Client: My target is Soj, the sporulation initiation inhibitor protein from the Mycoplasma mycoides group. The site is a strand at the edge of a sheet, flanked by helices.

The target sequence, possibly one domain of the protein, is: MKEQINVISFGGLKGGVGKTTLNLNIAGALALQGRKILVMDFDPQGSITQTLRQSVQQTKDIQGTEKWLLDDITKEKLQKTILKSFIENIDFVPSTSILERQNRQLVLEPNREKRLITNMIRIGENQNLLTSYDHIIIDTNPTFDTIAENVYMACAFRGGVIQVINDDPYSLTGAIKNLKVWKKRYRRWIC

My starting minibinder is: MERLRTSNPELDQIRDDAVRRGARLIRLGGRRLRILTLLSEQDAVEVIEVTPDGVRARVYPVDDD

Computed backbone of the complex, before any changes:
Amino acid sequence: MKEQINVISFGGLKGGVGKTTLNLNIAGALALQGRKILVMDFDPQGSITQTLRQSVQQTKDIQGTEKWLLDDITKEKLQKTILKSFIENIDFVPSTSILERQNRQLVLEPNREKRLITNMIRIGENQNLLTSYDHIIIDTNPTFDTIAENVYMACAFRGGVIQVINDDPYSLTGAIKNLKVWKKRYRRWIC
Amino acid sequence: MERLRTSNPELDQIRDDAVRRGARLIRLGGRRLRILTLLSEQDAVEVIEVTPDGVRARVYPVDDD
């Protein structure tokens, strides 16, 4: 019985082998196996959104991942953020120009790092908005900002983080430290 | 090669697929990538290095320095 969502974040690498290419290859392979995939684009650059929107004709009032960071959002409003891609079994929530503004507004809010997981549980699981998806794949940048905190917290509760990085030793040490910090915060939160 | 496993085989499979696809892309382009995983049931970060020579894994426990 599948009552909990499964949330995996892909982050990291720019240039060459881009995270967009690897993310779409993994999502596509899972979809070809018959898995239902939701891709959430939490990267303000929006590269996955640009790729997946090719079949989406609506250009006005597109709402995206920024709505998943709101307090008191409704199921109906979150459902409007979910778009079908041109790939069978892949739906997505786009990145919009509002995402960076929402990130700035969140810095000052209480419980700012928990908004995504709260909405994923409250609406995604408990109101069955997300329970039909086998995997939720979140694309985010490697910068450790409030958006990334929300993504990592959701992954700590419901799945995991996969980061692709270059072989820069300084970046590796920082990435390991950040993942450890968030795992320790998650542990304190559930105790 | 040995990999850190979880009680969630779907996440383990997604990680392994990411490694396999990364290795293919590296063979085409000749560069190095590291894939870091921290799955919800793990208390360790697994770092998988993909190079033209192969794949290596190292585990960094959360509770170590």

Consultant: The binder pairs its first strand with that edge and rests its helix alongside. All structures and binding outcomes here are computed, not measured.

Client: Binder Leu39, in the first strand, touches target Gly160. How does leucine 39 to phenylalanine look for binding?

Consultant: Promising: predicted binding improves, so the replacement stays. The ring meets the same glycine and may cover that exposed backbone better, though small contact shifts elsewhere blur the cause.

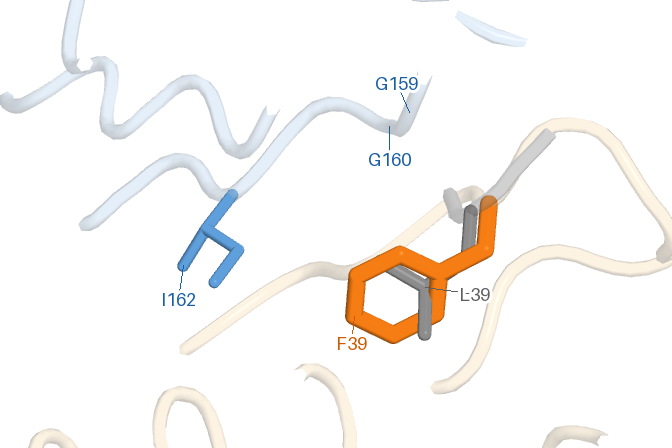
Leucine 39 to phenylalanine near target Gly159, Gly160 and Ile162, with the old side chain gray, the new orange and target residues blue. Only one of the repeated predictions is pictured each time, with dashes for its possible hydrogen bonds; the text counts only contacts that most of the models share.

Client: Binder Arg32, in a loop, forms a salt bridge with target Asp167. Does arginine 32 to isoleucine reduce binding?

Consultant: Yes, predicted binding drops sharply, and no reliable bound arrangement emerges. Losing the charge pair is the likely cause.

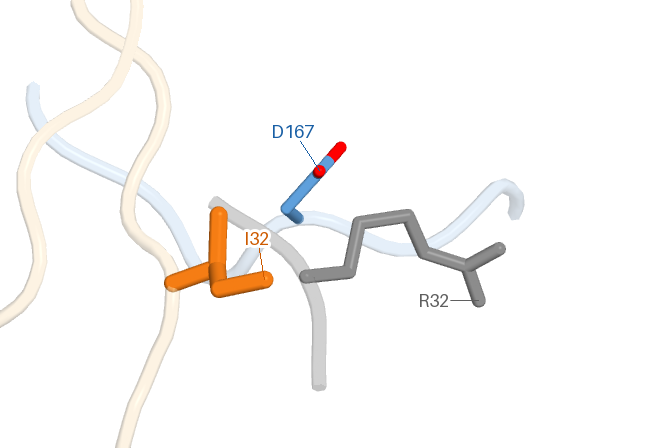
Arginine 32 to isoleucine, beside target Asp167.

Client: Glu10, in the binder's helix, pairs with target Arg35 and hydrogen-bonds to target His135. Is binding preserved with glutamate 10 to arginine?

Consultant: No, it's predicted to be greatly reduced, with no dependable placement. A positive charge probably repels target Arg35.

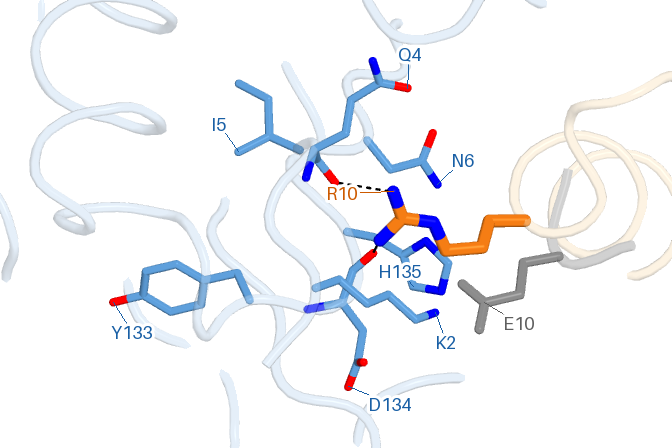
Glutamate 10 to arginine, near target Asn6, Asp134 and His135.

Client: Binder Leu38, in the first strand, pairs its backbone with target Val161 and leans on target Leu179 and Lys183. If built, would leucine 38 to glutamine beat the best design so far?

Consultant: Probably not; it's expected to fall far short, without a convincing complex. A polar amide likely suits that greasy patch poorly.

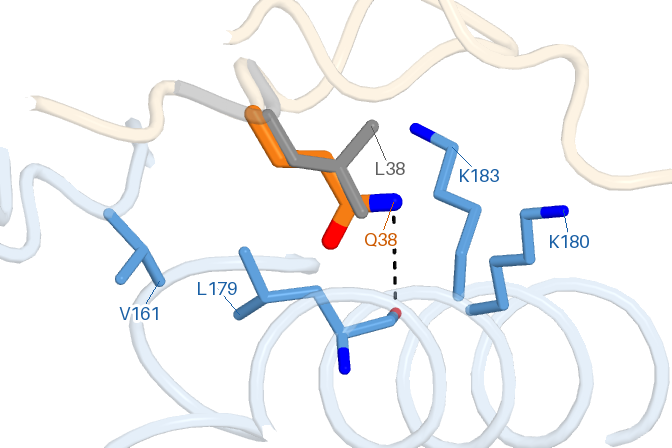
Leucine 38 to glutamine, among target Val161, Leu179 and Lys183.

Client: Val62, in the binder's tail, lies against target Lys180, Lys183 and Lys184. How does valine 62 to alanine look?

Consultant: Poor; modelled binding deteriorates badly, and the binder's position becomes uncertain. Lysines have long nonpolar stems, which alanine is probably too short to cover.

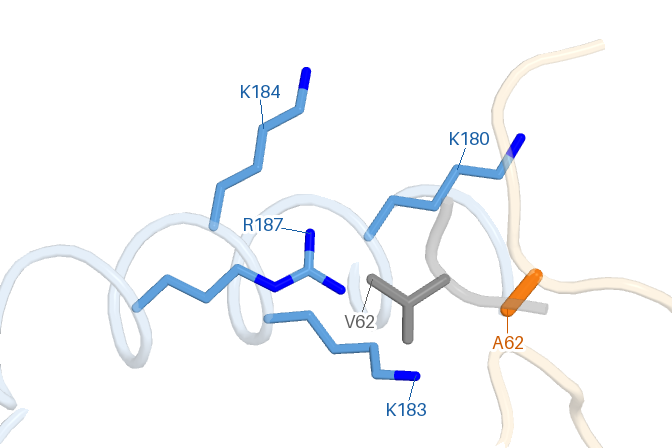
Valine 62 to alanine, near target Lys180, Lys183 and Lys184.

Client: Asp64, also in that tail, forms a salt bridge with target Lys180. Does aspartate 64 to glutamate reduce binding?

Consultant: No, it increases predicted binding and is kept. Glu64 hydrogen-bonds to that lysine through its backbone, and binder Arg34 gains a bond to the backbone of target Asn166. These contacts don't clearly explain the gain.

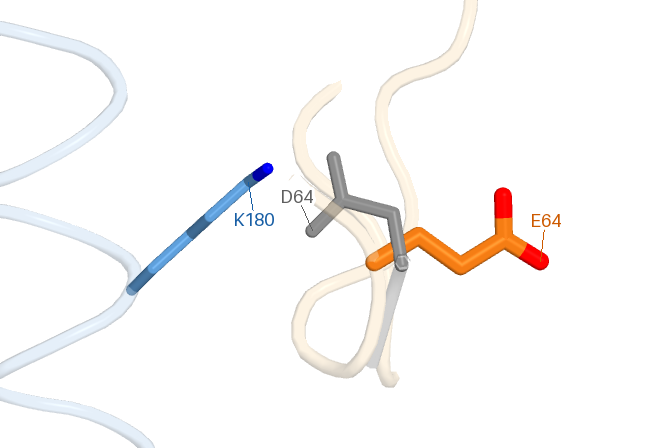
Aspartate 64 to glutamate, beside target Lys180.

Client: Binder Ser40, in a loop, touches target Ala156 and bonds to target Gly159 and Lys183. Binder Val47, in the second strand, contacts target Leu172 and Ile176. Is binding preserved with serine 40 to lysine plus valine 47 to alanine?

Consultant: No, it's predicted to be reduced. Lys40 keeps its backbone bonds and reaches target Phe157, but sits near the target's positive Arg158, while Ala47 has no lasting contact. Repulsion, lost packing or both could be responsible.

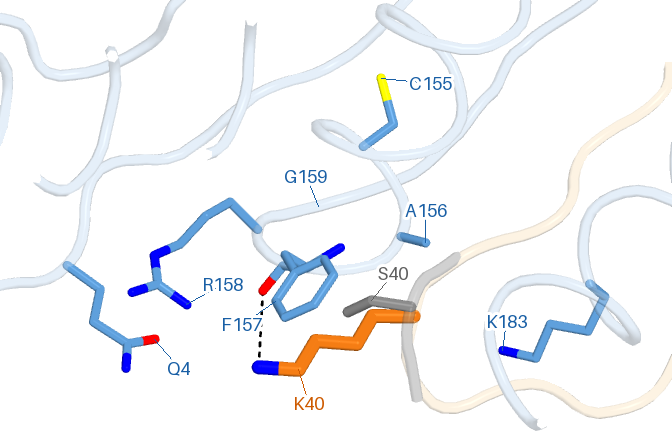
Serine 40 to lysine, near target Phe157, Arg158 and Gly159.

Client: Binder Ile35, in the first strand, only grazes target Ile162, Gln163 and Val164. Would isoleucine 35 to valine beat the best design so far?

Consultant: Probably not; it's expected to fall short. Valine grazes the same residues, while binder Arg31 loses its salt bridge to target Asp167. The local contacts offer no clear explanation.

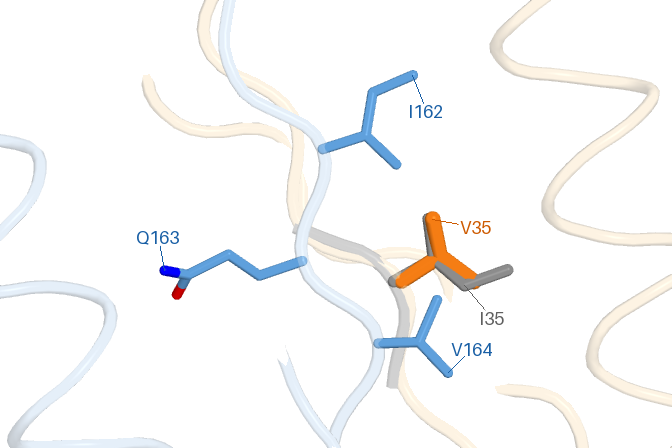
Isoleucine 35 to valine, along target Ile162, Gln163 and Val164.

Client: Binder Leu33, early in that strand, rests on target Val164. How does leucine 33 to histidine look?

Consultant: Poor; computed binding deteriorates severely. Histidine hydrogen-bonds to target Asn166 instead, and binder Arg31 again loses its bridge. A nonpolar side chain seems better suited beside the valine.

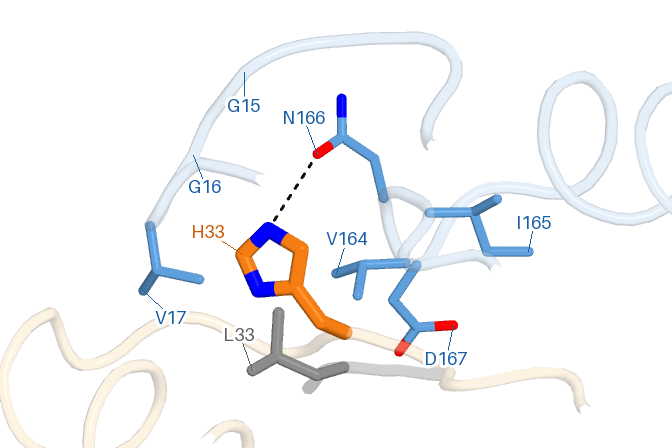
Leucine 33 to histidine, near target Val164, Asn166 and Asp167.

Client: Leu25, in the binder's helix, has no stable contact. Binder Leu36, in the first strand, pairs with target Gln163 and nestles among target Ile165, Leu172, Ala175, Ile176 and Leu179. Does leucine 25 to phenylalanine plus leucine 36 to proline reduce binding?

Consultant: Yes, drastically in the prediction, leaving no trustworthy complex. Proline lacks the backbone hydrogen used in strand pairing, making it the likelier culprit, though this design doesn't separate the two.

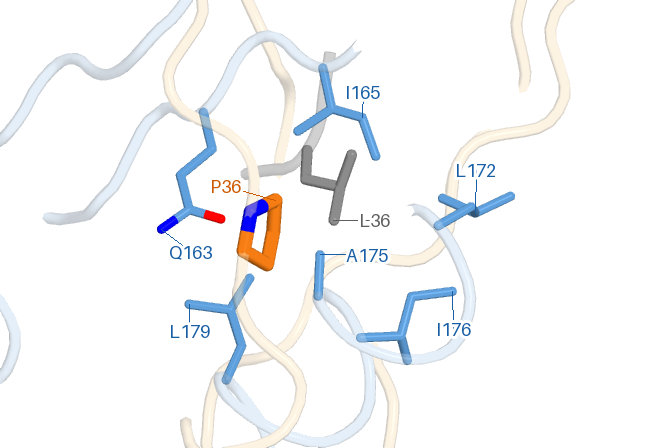
Leucine 36 to proline, overlaid on the earlier design's pose, near target Gln163, Ile165 and Leu172.

Client: Binder Arg34, in the same strand, pairs with target Ile165, touches target Leu172 and bonds to the backbone of target Asn166. Is binding preserved with arginine 34 to tyrosine plus leucine 36 to valine?

Consultant: Preserved and improved, by prediction, so both carry forward. Both keep their backbone pairing. Tyr34 lies against target Ile165 and Leu172, Val36 gives up leucine's packing, and binder Arg32 gains a salt bridge with target Asp167. Tyrosine and valine both favor strands, which may help, but neither earns sole credit.

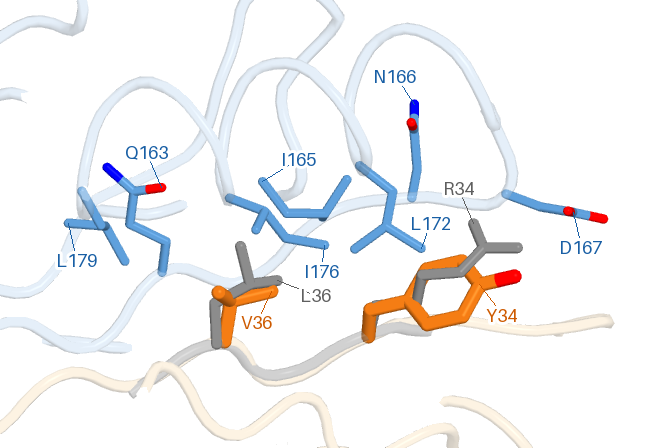
Arginine 34 to tyrosine and leucine 36 to valine, near target Gln163, Ile165 and Leu172.

Client: Binder Leu33 now only brushes target Val164 and Ile165. If built on this version, would leucine 33 to histidine beat the best design so far?

Consultant: Probably not; it's predicted to fall far short again, despite touching target Leu13 and Asn166. Since leucine makes so little contact here, it may also matter for the binder's own shape.

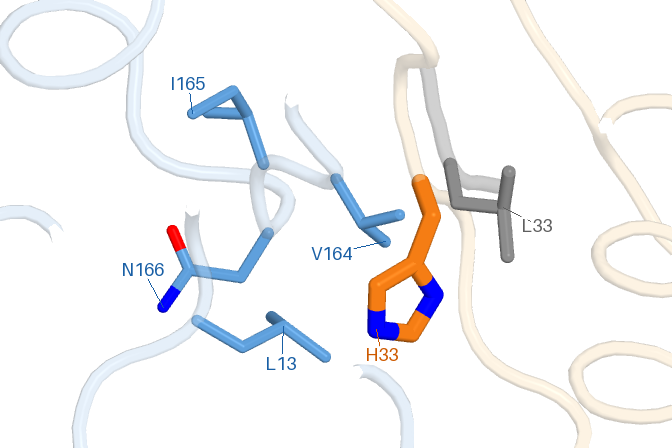
Leucine 33 to histidine, near target Leu13, Val164 and Asn166.

Client: Binder Glu10 now simply rests against target His135. How does glutamate 10 to serine look?

Consultant: Unremarkable, with predicted binding about unchanged, so glutamate stays. Serine hydrogen-bonds to target Arg35. Negative charge seems dispensable, suggesting that arginine's problem here is its positive charge or bulk.

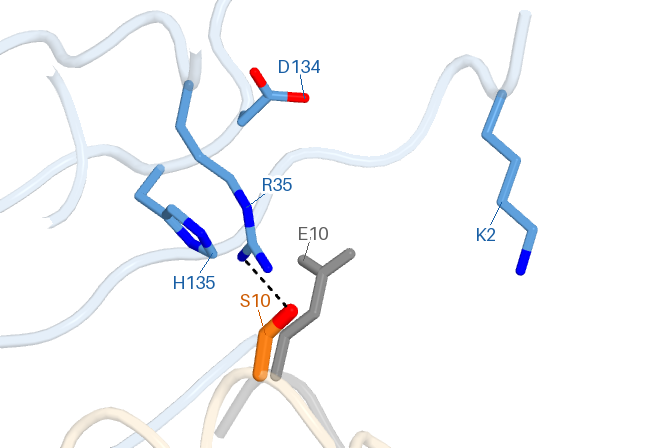
Glutamate 10 to serine, near target Arg35 and His135.

Client: Leu11, in the binder's helix, contacts target Ile8. Does leucine 11 to proline reduce binding?

Consultant: Yes, modelled binding falls steeply. Proline loses that contact and probably distorts the helix.

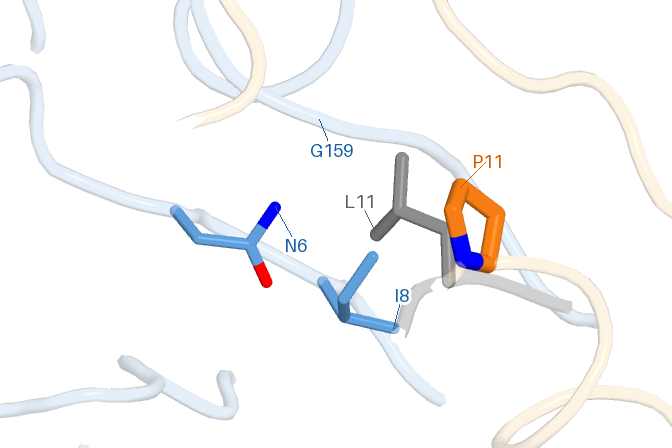
Leucine 11 to proline, near target Asn6, Ile8 and Gly159.

Client: Binder Leu38 still pairs with target Val161 and touches target Leu179 and Lys183. Is binding preserved with leucine 38 to asparagine?

Consultant: No, it's predicted to be reduced. Asparagine keeps the pairing and the leucine contact but loses the lysine, and the binder's helix loses touch with target Leu22 and Leu30. As with glutamine, an amide seems a poor substitute for nonpolar bulk.

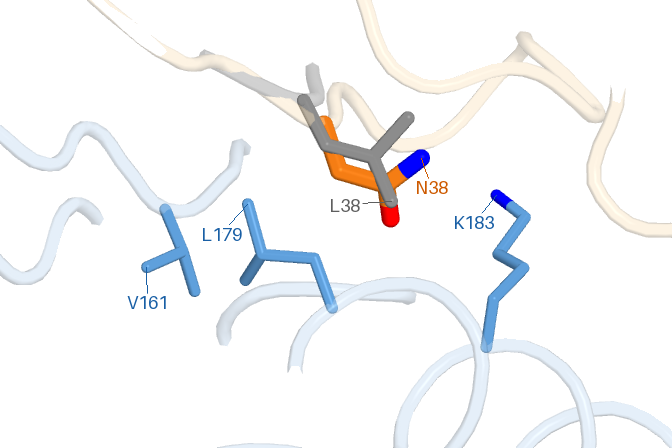
Leucine 38 to asparagine, among target Val161, Leu179 and Lys183.

Client: Binder Gln42, in a loop, hydrogen-bonds through its backbone to target Lys183. Would glutamine 42 to tryptophan beat the best design so far?

Consultant: Most likely, yes; predicted binding improves, and the replacement is kept. Tryptophan makes the same backbone bond and nothing new, so the contacts leave the gain unexplained.

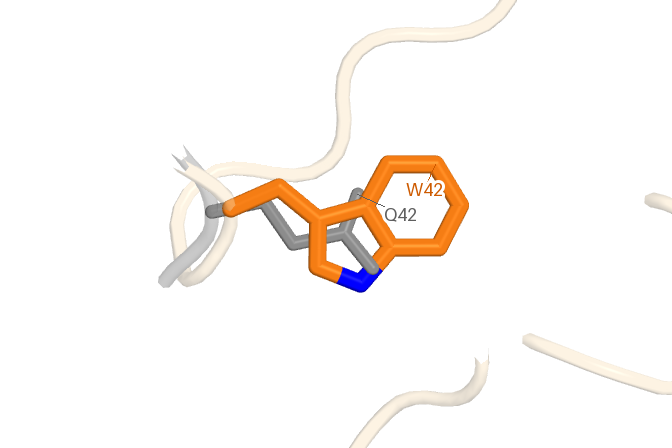
Glutamine 42 to tryptophan, with no target residue close enough to draw.

Client: Which design is best overall?

Consultant: That one, combining Tyr34, Val36, Phe39, Trp42 and Glu64. It's predicted to bind far better than the start, with a confidently modelled interface.

Its sequence is: MERLRTSNPELDQIRDDAVRRGARLIRLGGRRLYIVTLFSEWDAVEVIEVTPDGVRARVYPVDED

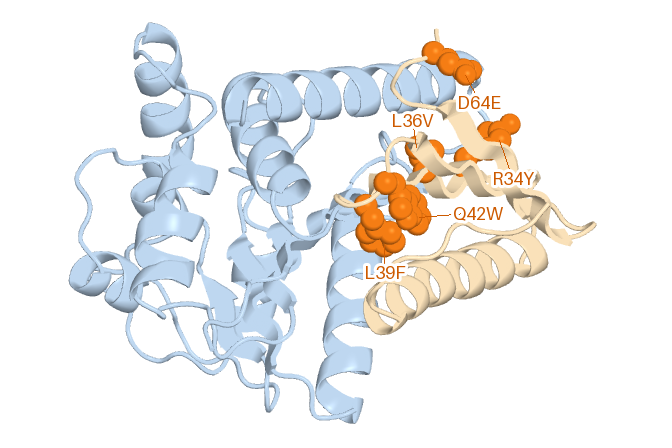
The final complex, with the target pale blue, the binder pale orange and the replaced side chains as orange spheres.

Client: What does this target want from a binder?

Consultant: The predictions favor a strand whose positions 34, 36 and 38 pair with target Ile165, Gln163 and Val161, followed by Ser40 bonding to target Gly159. On that binder strand, they prefer tyrosine 34 together with valine 36, leucines at 33 and 38, isoleucine at 35 and phenylalanine at 39.

On either side, they favor nonpolar cover: binder Leu11 and Ile14 over target Ile8, binder Val45 and Val47 over target Ile176, and binder Val62 against the target's lysines. At the rim, binder Arg31 and Arg32 complement target Asp167, and binder Asp63 meets target Arg187. Binder Trp42 and Glu64 help for less evident reasons, and position 10 accepts glutamate or serine.

In the binder, the predictions argue against arginine at 10, proline at 11, isoleucine at 32, histidine at 33, amides at 38 and smaller side chains at 35 or 62. Proline at 36, lysine at 40 and alanine at 47 also look worth avoiding, though each appears only alongside another replacement.